An arginine on a strand of the target, an ArsR family transcriptional regulator, was the landmark of this site. In the starting antibody Fv, a glutamate, a tyrosine and a valine all met its long, charged side chain, while other heavy-chain residues rested against a nearby helix. Nothing here was measured: the structures and binding outcomes are all predictions.

Target sequence: MYGHNGRVTTHPAPSPTQTDDCRPSLTVSPLSLDDAQDFARIFKAVADPTRLRLVSLVAAHEQQEACVCDLTEPVGLGQPTVSHHLKILVDAGVLHREKRGIWSYYSLEADTLNRLSAFLSPE

Starting Fv: VH: QVQLQQSGPRLVRPSQTLSLTCAISGDSISPGNYYWSWIRQSPSRGLEWLGRTVFSEEPLNDYAVSVKSRITVNPDTSRNQFTLQLNSVTPEDTALYYCARDLGIDDYTYLAYWGQGTLVTVSS VL: QSALTQPASVSGSPGQSITISCTGTSSEIGDEYLVTWYQQHPDKAPKVLLYYDSFRPSGVSSRFSGSKSGNTASLTISGLQAEDQADYHCSSSGVDIPFVFGGGTKLTVL

The two are predicted to dock like this:
């Protein structure tokens, strides 16, 4: 009988530390009504070209925060209109707003964005 | 100099629609640099903000909860004016009505320029 | 919608200082809000005296000053003059309440 070359192939072991909790995902489990309502509210808030641009501008700004005064020129809209859009994003939990004297500063809500990213991930 | 000139009927019957107009001179309602508000004043309630509008590509409106179901504020960029419509009025809507230009930063606004006022009486 | 609490009336003699208070809850006038004061003479529209708690517009006398501590804003008029006799209104604005007004204060100069 002829011998043959056996070859042992190794493959990466799954990460044993990753837990699969009840975090919503497209590919992990069906959404509950409560989670679907929550995600729909967030998606509706970002489903606008101006609001997407505002989120992007805040993220790109120094220290990832921006005063409303820094946002009007880049989007080419009056300050009341920019403030209206920023309020929608804050109410949905996409942005955080902080008053510093007479100025409002806007920053990303990382937890909300991470939940949205994790939800949409095919993994 | 910015001036706000009000017009409209001074007597309205109960259940009808109250309609007022505010014409702007010395400034422009477009391209949306300011909010434009309606306020009313009565002895029993004092000053009461009703709602506001701003126009850039489309009108954006905020209304007081107390009147939100009955109020419409419309900008008219072609005539440089804005209007108030308050539906289904009752005698409790009798007041001196003002239009004003909002000035401020973000949600921190104040009413810098006011119209002359229009006393509207709601009675049968 | 709640109204901010102001005294219904205040009086003073020429040359004196008076203070008008404006009080509400933390969700009406607290640290996240900015206060505006208006002066209204009879048969006239209100006129801004102070905005953003204490800022004075050009043309408003330095006799008018404002402050806010906790949930109470204060308008102080120093060197009281006869023409200061008017109604005074406070208002508060913020992220969740565009405008709320006080009930107004009638100032009488004796």
């Amino acid at each position: 009988m002829y011998g043959h070359n056996g070859r042992v192939t190794t493959h990466p072991a799954p990460s044993p530390t990753q837990t699969d909790d009840c975090r919503p995902s497209l590919t992990v489990s069906p959404l509950s009504l409560d989670d679907a309502q929550d995600f729909a509210r967030i998606f509706k808030a970002v489903a606008d070209p101006t609001r997407l641009r505002l989120v992007s501008l805040v993220a790109a700004h120094e220290q990832q925060e921006a005063c409303v005064c820094d946002l009007t020129e880049p989007v080419g809209l009056g300050q009341p209109t920019v403030s209206h859009h920023l309020k929608i994003l804050v109410d949905a939990g996409v942005l955080h707003r902080e008053k510093r004297g007479i100025w409002s500063y806007y920053s990303l809500e990382a937890d909300t964005l991470n939940r949205l990213s994790a939800f949409l991930s095919p993994e | 100099q910015v001036q706000l000139q009000q017009s409209g009927p001074r007597l309205v019957r109960p259940s009808q629609t109250l309609s007022l107009t505010c014409a702007i001179s010395g400034d422009s309602i477009s391209p949306g640099n300011y909010y434009w508000s309606w306020i009313r004043q009565s002895p029993s309630r004092g000053l009461e903000w009703l709602g506001r509008t701003v126009f850039s590509e489309e009108p954006l409106n905020d209304y007081a909860v107390s009147v939100k179901s009955r109020i419409t504020v419309n900008p008219d960029t072609s005539r440089n004016q804005f209007t108030l419509q308050l539906n289904s009025v009752t005698p409790e809507d009798t007041a001196l009505y003002y239009c004003a230009r909002d000035l401020g930063i973000d949600d921190y606004t104040y009413l810098a320029y006011w119209g002359q006022g229009t006393l509207v009486t709601v009675s049968s | 919608q709640s109204a901010l609490t102001q005294p219904a009336s205040v009086s003073g003699s020429p040359g004196q200082s008076i203070t008008i208070s404006c009080t509400g809850t933390s969700s009406e006038i607290g640290d996240e809000y900015l206060v505006t004061w208006y002066q209204q003479h009879p048969d006239k529209a209100p006129k801004v005296l102070l905005y953003y708690d204490s800022f004075r517009p050009s043309g408003v006398s330095s006799r008018f000053s404002g402050s806010k501590s906790g949930n109470t804003a204060s308008l102080t008029i120093s060197g009281l003059q006869a023409e200061d006799q008017a109604d005074y209104h406070c208002s508060s604005s913020g992220v969740d309440i565009p405008f709320v007004f006080g009930g107004g204060t009638k100032l009488t100069v004796l």

Numbering runs sequentially along each chain. Binder residues are marked heavy or light, and unmarked residues belong to the target. Each mutant was compared with the reference, the best design up to that point.

The first mutant carried heavy p.Asp106Leu + p.Tyr108Gln, both in CDR-H3. The aspartate had hydrogen-bonded to Ser83, Ser104 and Tyr106, and the tyrosine had bonded to Arg97 and lain against Lys99. This binder was predicted to perform like the reference, which was retained. In a shifted pose, the leucine met Ile102 and Trp103, while the glutamine found no steady partner. New packing may have offset the lost hydrogen bonds.

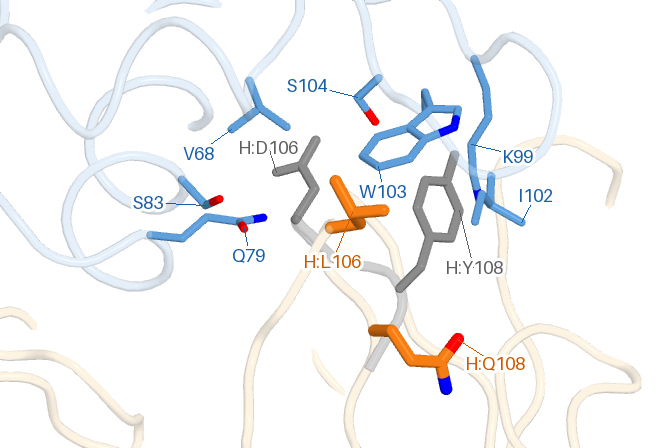
Heavy p.Asp106Leu + p.Tyr108Gln, with old side chains gray, new ones orange, and target residues including Ser83, Ile102 and Trp103 blue. Only one of the repeated predictions is pictured each time, with dashes for its possible hydrogen bonds; the text follows the consensus of the predictions, so the two can differ.

Next came heavy p.Tyr35Trp + light p.Val95Asp. The CDR-H1 tyrosine had rested on Pro80, and the CDR-L3 valine on Arg97. The mutant behaved as an improved binder in the model and became the reference. The tryptophan stayed on Pro80, and both the new aspartate and heavy Asp107 formed salt bridges with Arg97. Charge pairing, a broader ring over the proline, or both could explain the gain.

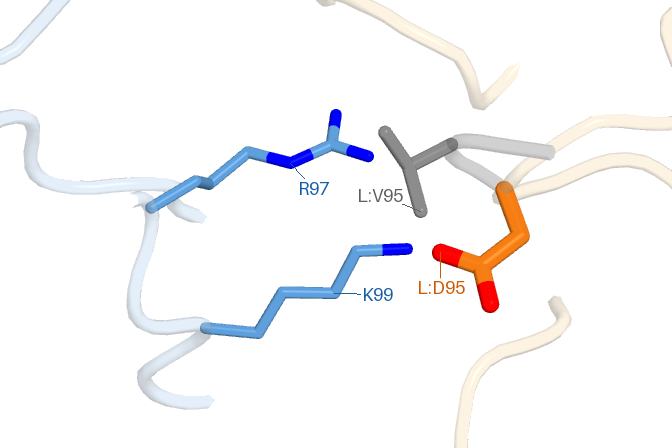
Light p.Val95Asp beside Arg97 and Lys99.

Heavy p.Ser56Ile + light p.Gly94Tyr replaced a CDR-H2 serine that hydrogen-bonded to Thr81 and the Gly78 backbone, and a CDR-L3 glycine without steady contacts. With these in place, predicted binding fell. The pose moved, the isoleucine lay against Thr81 and His84, and the tyrosine only grazed Lys99. Nonpolar contact was probably a poor substitute for the serine's hydrogen bonds.

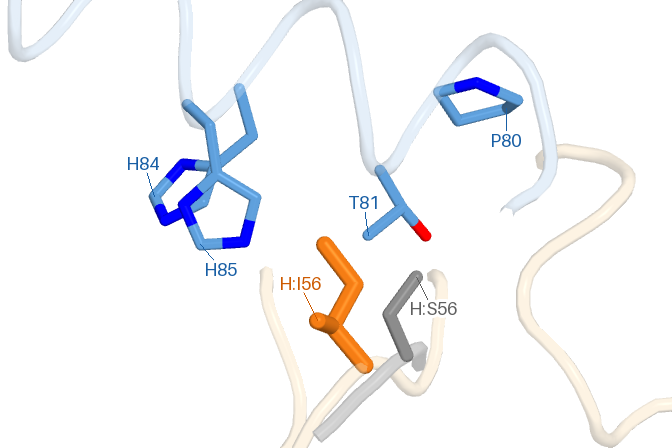
Heavy p.Ser56Ile near Thr81 and His84, with the old binder overlaid on the new pose.

In heavy p.Asp106Leu + light p.Glu32Gly, the aspartate had touched Val68 and bonded to Ser83, while the CDR-L1 glutamate had held Lys99 through a salt bridge and a backbone hydrogen bond. Swapped into the reference, the pair impaired modelled binding. The leucine leaned on Trp103, and the glycine scarcely reached Lys99. Either loss of polar contact could have been responsible.

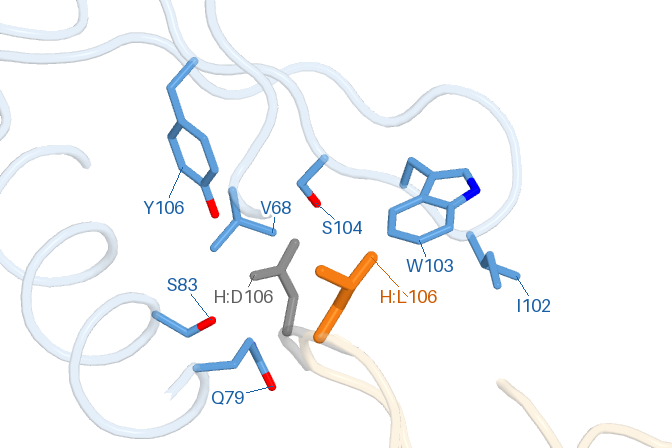
Heavy p.Asp106Leu among Val68, Ser83 and Trp103.

Heavy p.Gly32Val + p.Gly104Lys altered a CDR-H1 glycine that skimmed Gly78, Gln79 and Pro80, and a CDR-H3 glycine whose backbone bonded to Gln79. The result was a large loss for predicted binding. No reliable pose emerged, so contacts could not explain it, though larger residues may not have fitted the space or backbone shapes that glycine allowed.

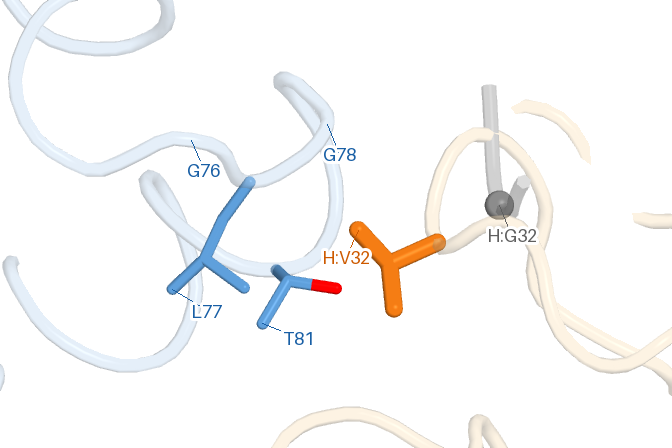
Heavy p.Gly32Val near Leu77, Gly78 and Thr81.

Heavy p.Trp35Val + p.Asp106Phe changed the ring on Pro80 and the aspartate that met Val68 and Ser83. The binder bearing them was predicted to underperform the reference. The valine still touched Pro80, and the phenylalanine settled among Val68, Cys69, Gln79 and Trp103. That added packing apparently did not repay a smaller cover for the proline, the missing bond to Ser83, or both.

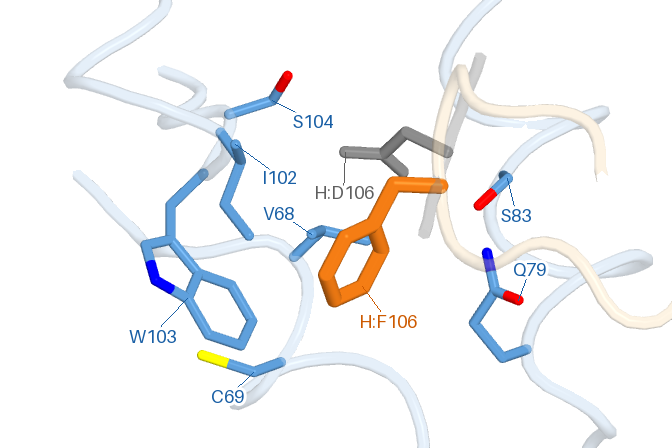
Heavy p.Asp106Phe with Val68, Cys69, Gln79 and Trp103.

Heavy p.Trp35Ser + p.Tyr108Asp exchanged the same tryptophan and a tyrosine that now bonded to Lys99 and lay against it and Ile102. In the model, this mutant behaved as a severely compromised binder. It could not be placed on the target with confidence. Removing two aromatic rings at once plausibly took away too much packing surface.

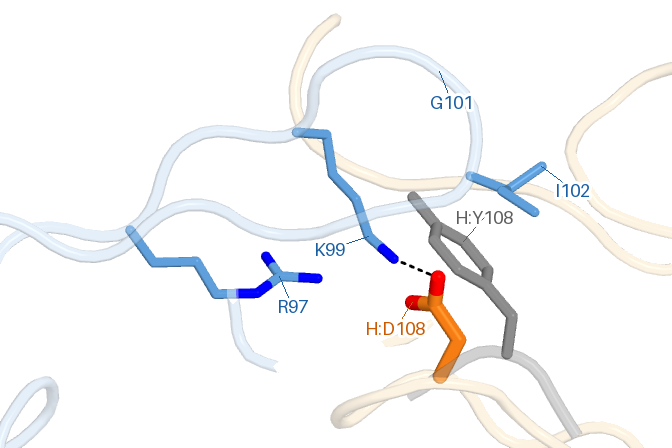
Heavy p.Tyr108Asp near Arg97, Lys99 and Ile102.

Heavy p.Asp107Phe + light p.Asp95Trp replaced both aspartates that formed salt bridges with Arg97. With the pair in place, computed binding rose, and this mutant became the reference. The phenylalanine packed against Ser83 and Lys87, and the tryptophan spanned Lys87, Val90 and Arg97. Meanwhile, light Glu32 and heavy Tyr108 switched their polar bonds from Lys99 to Arg97. Lysine and arginine have long hydrocarbon stems, so the rings probably gained useful surface while neighbours satisfied the arginine's charge.

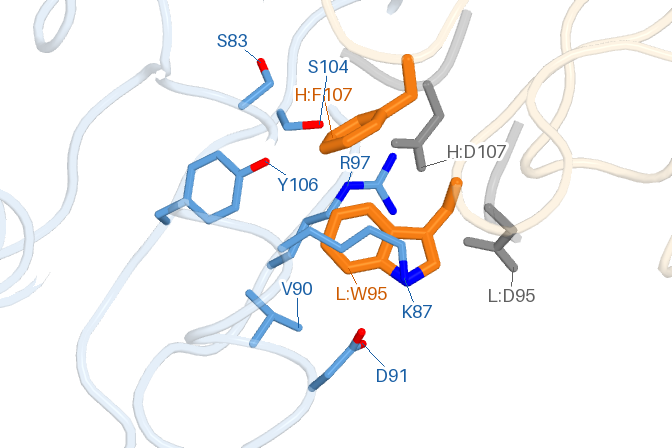
Heavy p.Asp107Phe + light p.Asp95Trp with Ser83, Lys87, Val90 and Arg97.

Heavy p.Trp35Tyr + p.Phe107Gly then varied the ring on Pro80 and the ring on Ser83 and Lys87. Introduced into the reference, they weakened predicted binding. The tyrosine kept Pro80 and added a hydrogen bond to His84, whereas the glycine made no lasting contact. The missing phenylalanine was the likelier cause, although it was not tested alone.

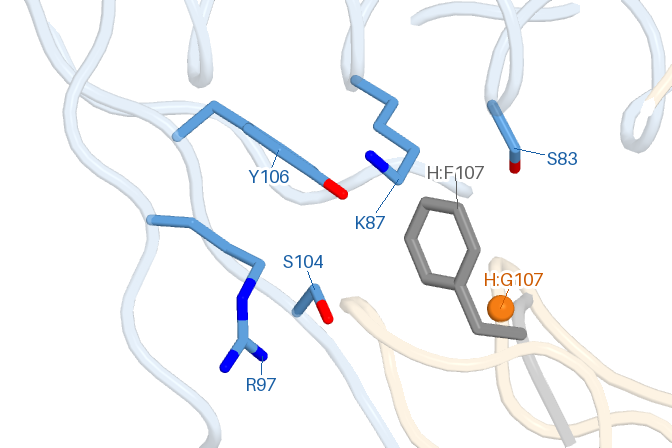
Heavy p.Phe107Gly beside Ser83 and Lys87.

Heavy p.Pro31Ser + p.Phe55Val involved CDR-H1 and CDR-H2 residues with no steady hold on the target. The pair was a predicted gain for binding and was carried forward. The serine remained out of contact, and the valine merely brushed Thr81. Nearby, heavy Ser56 packed against Thr81 but lost its bond to Gly78, and heavy Glu57 bonded to Thr50 while approaching the like-charged Asp48. Direct contacts did not explain the gain; the loops may have settled differently.

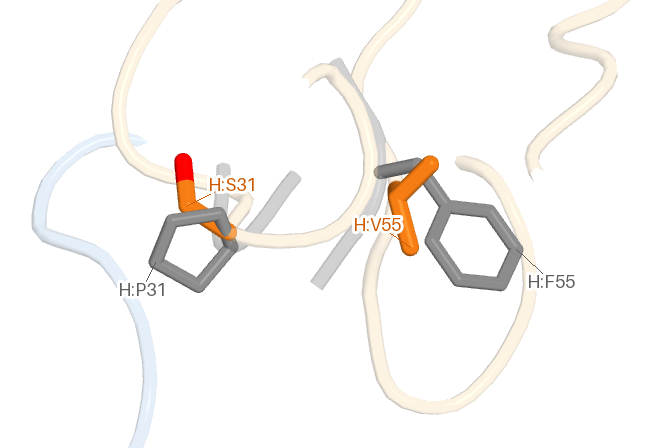
Heavy p.Pro31Ser + p.Phe55Val, with no target residue near enough to be drawn.

In heavy p.Leu60Phe + light p.Tyr52Arg, the CDR-H2 leucine had covered Thr81 and His84, and the CDR-L2 tyrosine had rested on Ile102. This binder fell short of the reference in the prediction. The phenylalanine kept only His84, while the arginine stayed on Ile102. A flat ring may have fitted the helix less well, or a charge may have suited the nonpolar isoleucine poorly.

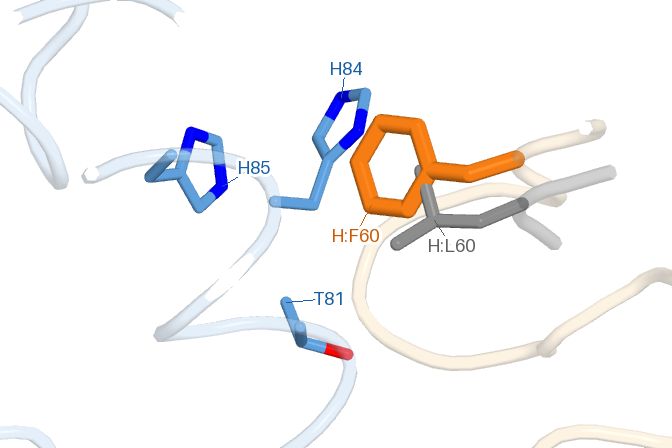
Heavy p.Leu60Phe near Thr81, His84 and His85.

Heavy p.Asn33Asp + p.Tyr108Phe changed a CDR-H1 asparagine at the fringe of Gly78 and Pro80, and the tyrosine that bonded to Arg97 and leaned on Lys99. The mutant was modelled as equivalent to the reference, which stayed. The aspartate remained peripheral, and the phenylalanine kept Lys99 without bonding to Arg97, suggesting that the hydroxyl was dispensable.

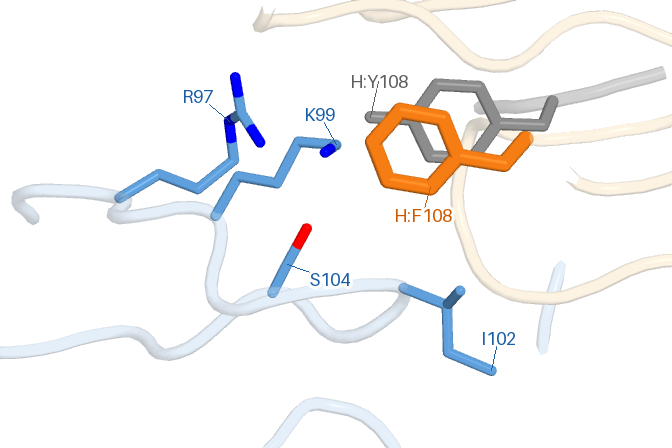
Heavy p.Tyr108Phe beside Arg97 and Lys99.

Heavy p.Tyr34Ile + p.Trp35Met replaced adjacent CDR-H1 rings, the first glancing off Pro80 and the second seated on it. With both mutations present, expected binding dropped. The isoleucine lost touch, the methionine stayed on Pro80, and heavy Ser56 let go of Thr81, although new hydrogen bonds appeared elsewhere. A flexible chain probably supported the proline less well than a ring.

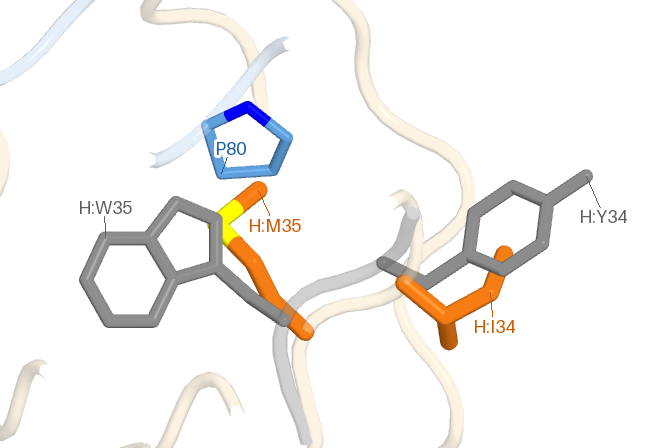
Heavy p.Tyr34Ile + p.Trp35Met beside Pro80.

Heavy p.Trp35Tyr + light p.Trp95Ile exchanged the tryptophan on Pro80 and the one that covered Lys87, Val90 and Arg97 and bonded to Asp91. The pair was predicted to be binding-neutral and was not adopted. The tyrosine held Pro80, and the isoleucine retained Lys87 and Arg97. An aromatic ring at the first position and a hydrophobic side chain at the second seemed sufficient.

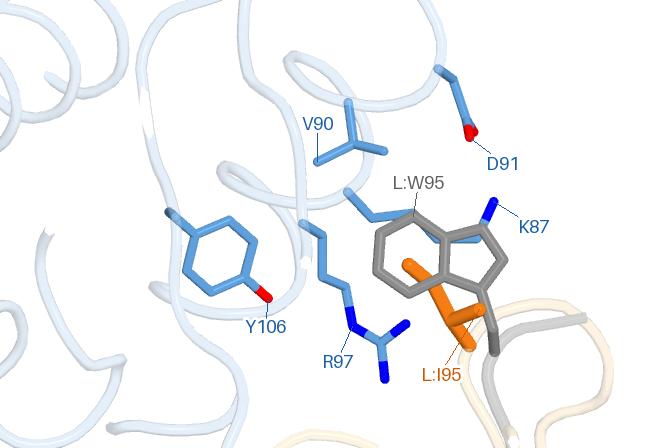
Light p.Trp95Ile with Lys87, Val90, Asp91 and Arg97.

In heavy p.Ile105Gln + p.Asp106Leu, the CDR-H3 isoleucine had lain against Trp103, while the aspartate had touched Val68 and bonded to Ser83, Ser104 and, through its backbone, Gln79. Placed in the reference, these mutations sharply impaired predicted binding. The glutamine left Trp103 and hardly reached Gln79. The leucine met Val68 and Trp103 and kept the backbone bond, but lost both serines. Since the same leucine had been tolerated in the first mutant's shifted pose, its cost probably depended on its surroundings, including the loss of the isoleucine.

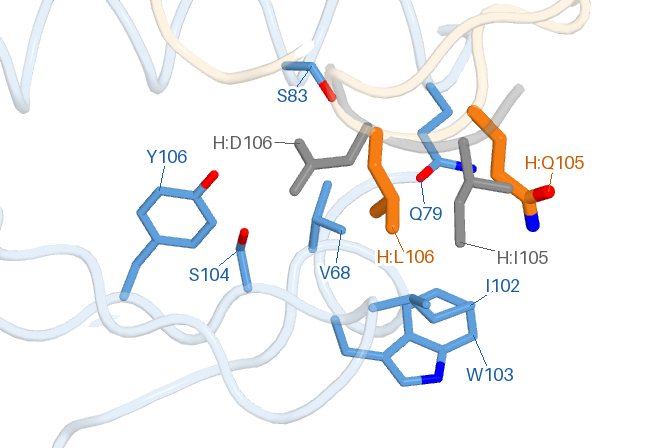
Heavy p.Ile105Gln + p.Asp106Leu among Val68, Gln79, Ser83, Trp103 and Ser104.

The best design overall combined heavy p.Pro31Ser + p.Tyr35Trp + p.Phe55Val + p.Asp107Phe with light p.Val95Trp. It was predicted to bind far better than the start, with moderate confidence in the modelled interface.

Final Fv: VH: QVQLQQSGPRLVRPSQTLSLTCAISGDSISSGNYWWSWIRQSPSRGLEWLGRTVVSEEPLNDYAVSVKSRITVNPDTSRNQFTLQLNSVTPEDTALYYCARDLGIDFYTYLAYWGQGTLVTVSS VL: QSALTQPASVSGSPGQSITISCTGTSSEIGDEYLVTWYQQHPDKAPKVLLYYDSFRPSGVSSRFSGSKSGNTASLTISGLQAEDQADYHCSSSGWDIPFVFGGGTKLTVL

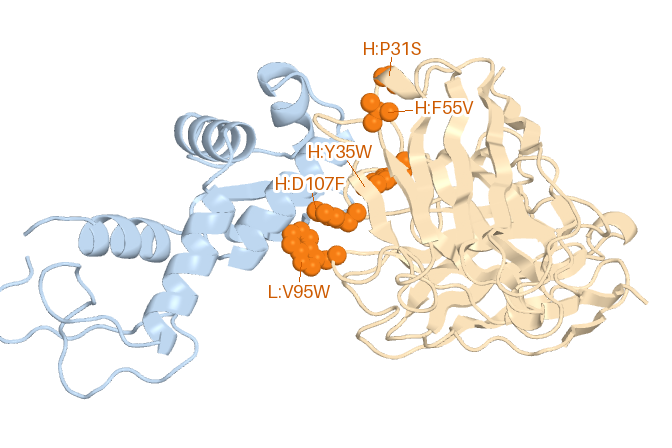
The whole final complex, with the target pale blue, the binder pale orange, and side chains that differ from the start as orange spheres.

Because mutations came in pairs, lessons about single positions remain inferences. Along the helix, the predictions favored tryptophan or tyrosine at heavy 35 over Pro80, a small hydrogen-bonding residue at heavy 56 beside Thr81, and leucine at heavy 60 across Thr81 and His84. Around Lys87 and Arg97, they preferred an aromatic ring at heavy 107 and a bulky hydrophobic residue at light 95 to a pair of acids, with light Glu32 supplying the countercharge. Toward the strands, they favored a hydrophobic heavy 105 on Trp103, aspartate at heavy 106 for Ser83 and Ser104, and tyrosine at light 52 on Ile102, and accepted either tyrosine or phenylalanine at heavy 108 against Lys99. Serine at heavy 31 and valine at heavy 55 were favored together despite scant contact. The predictions argued most strongly against enlarging both heavy Gly32 and heavy Gly104, stripping the rings from heavy 35 and 108 together, or reversing the nonpolar and polar pattern of heavy 105 and 106.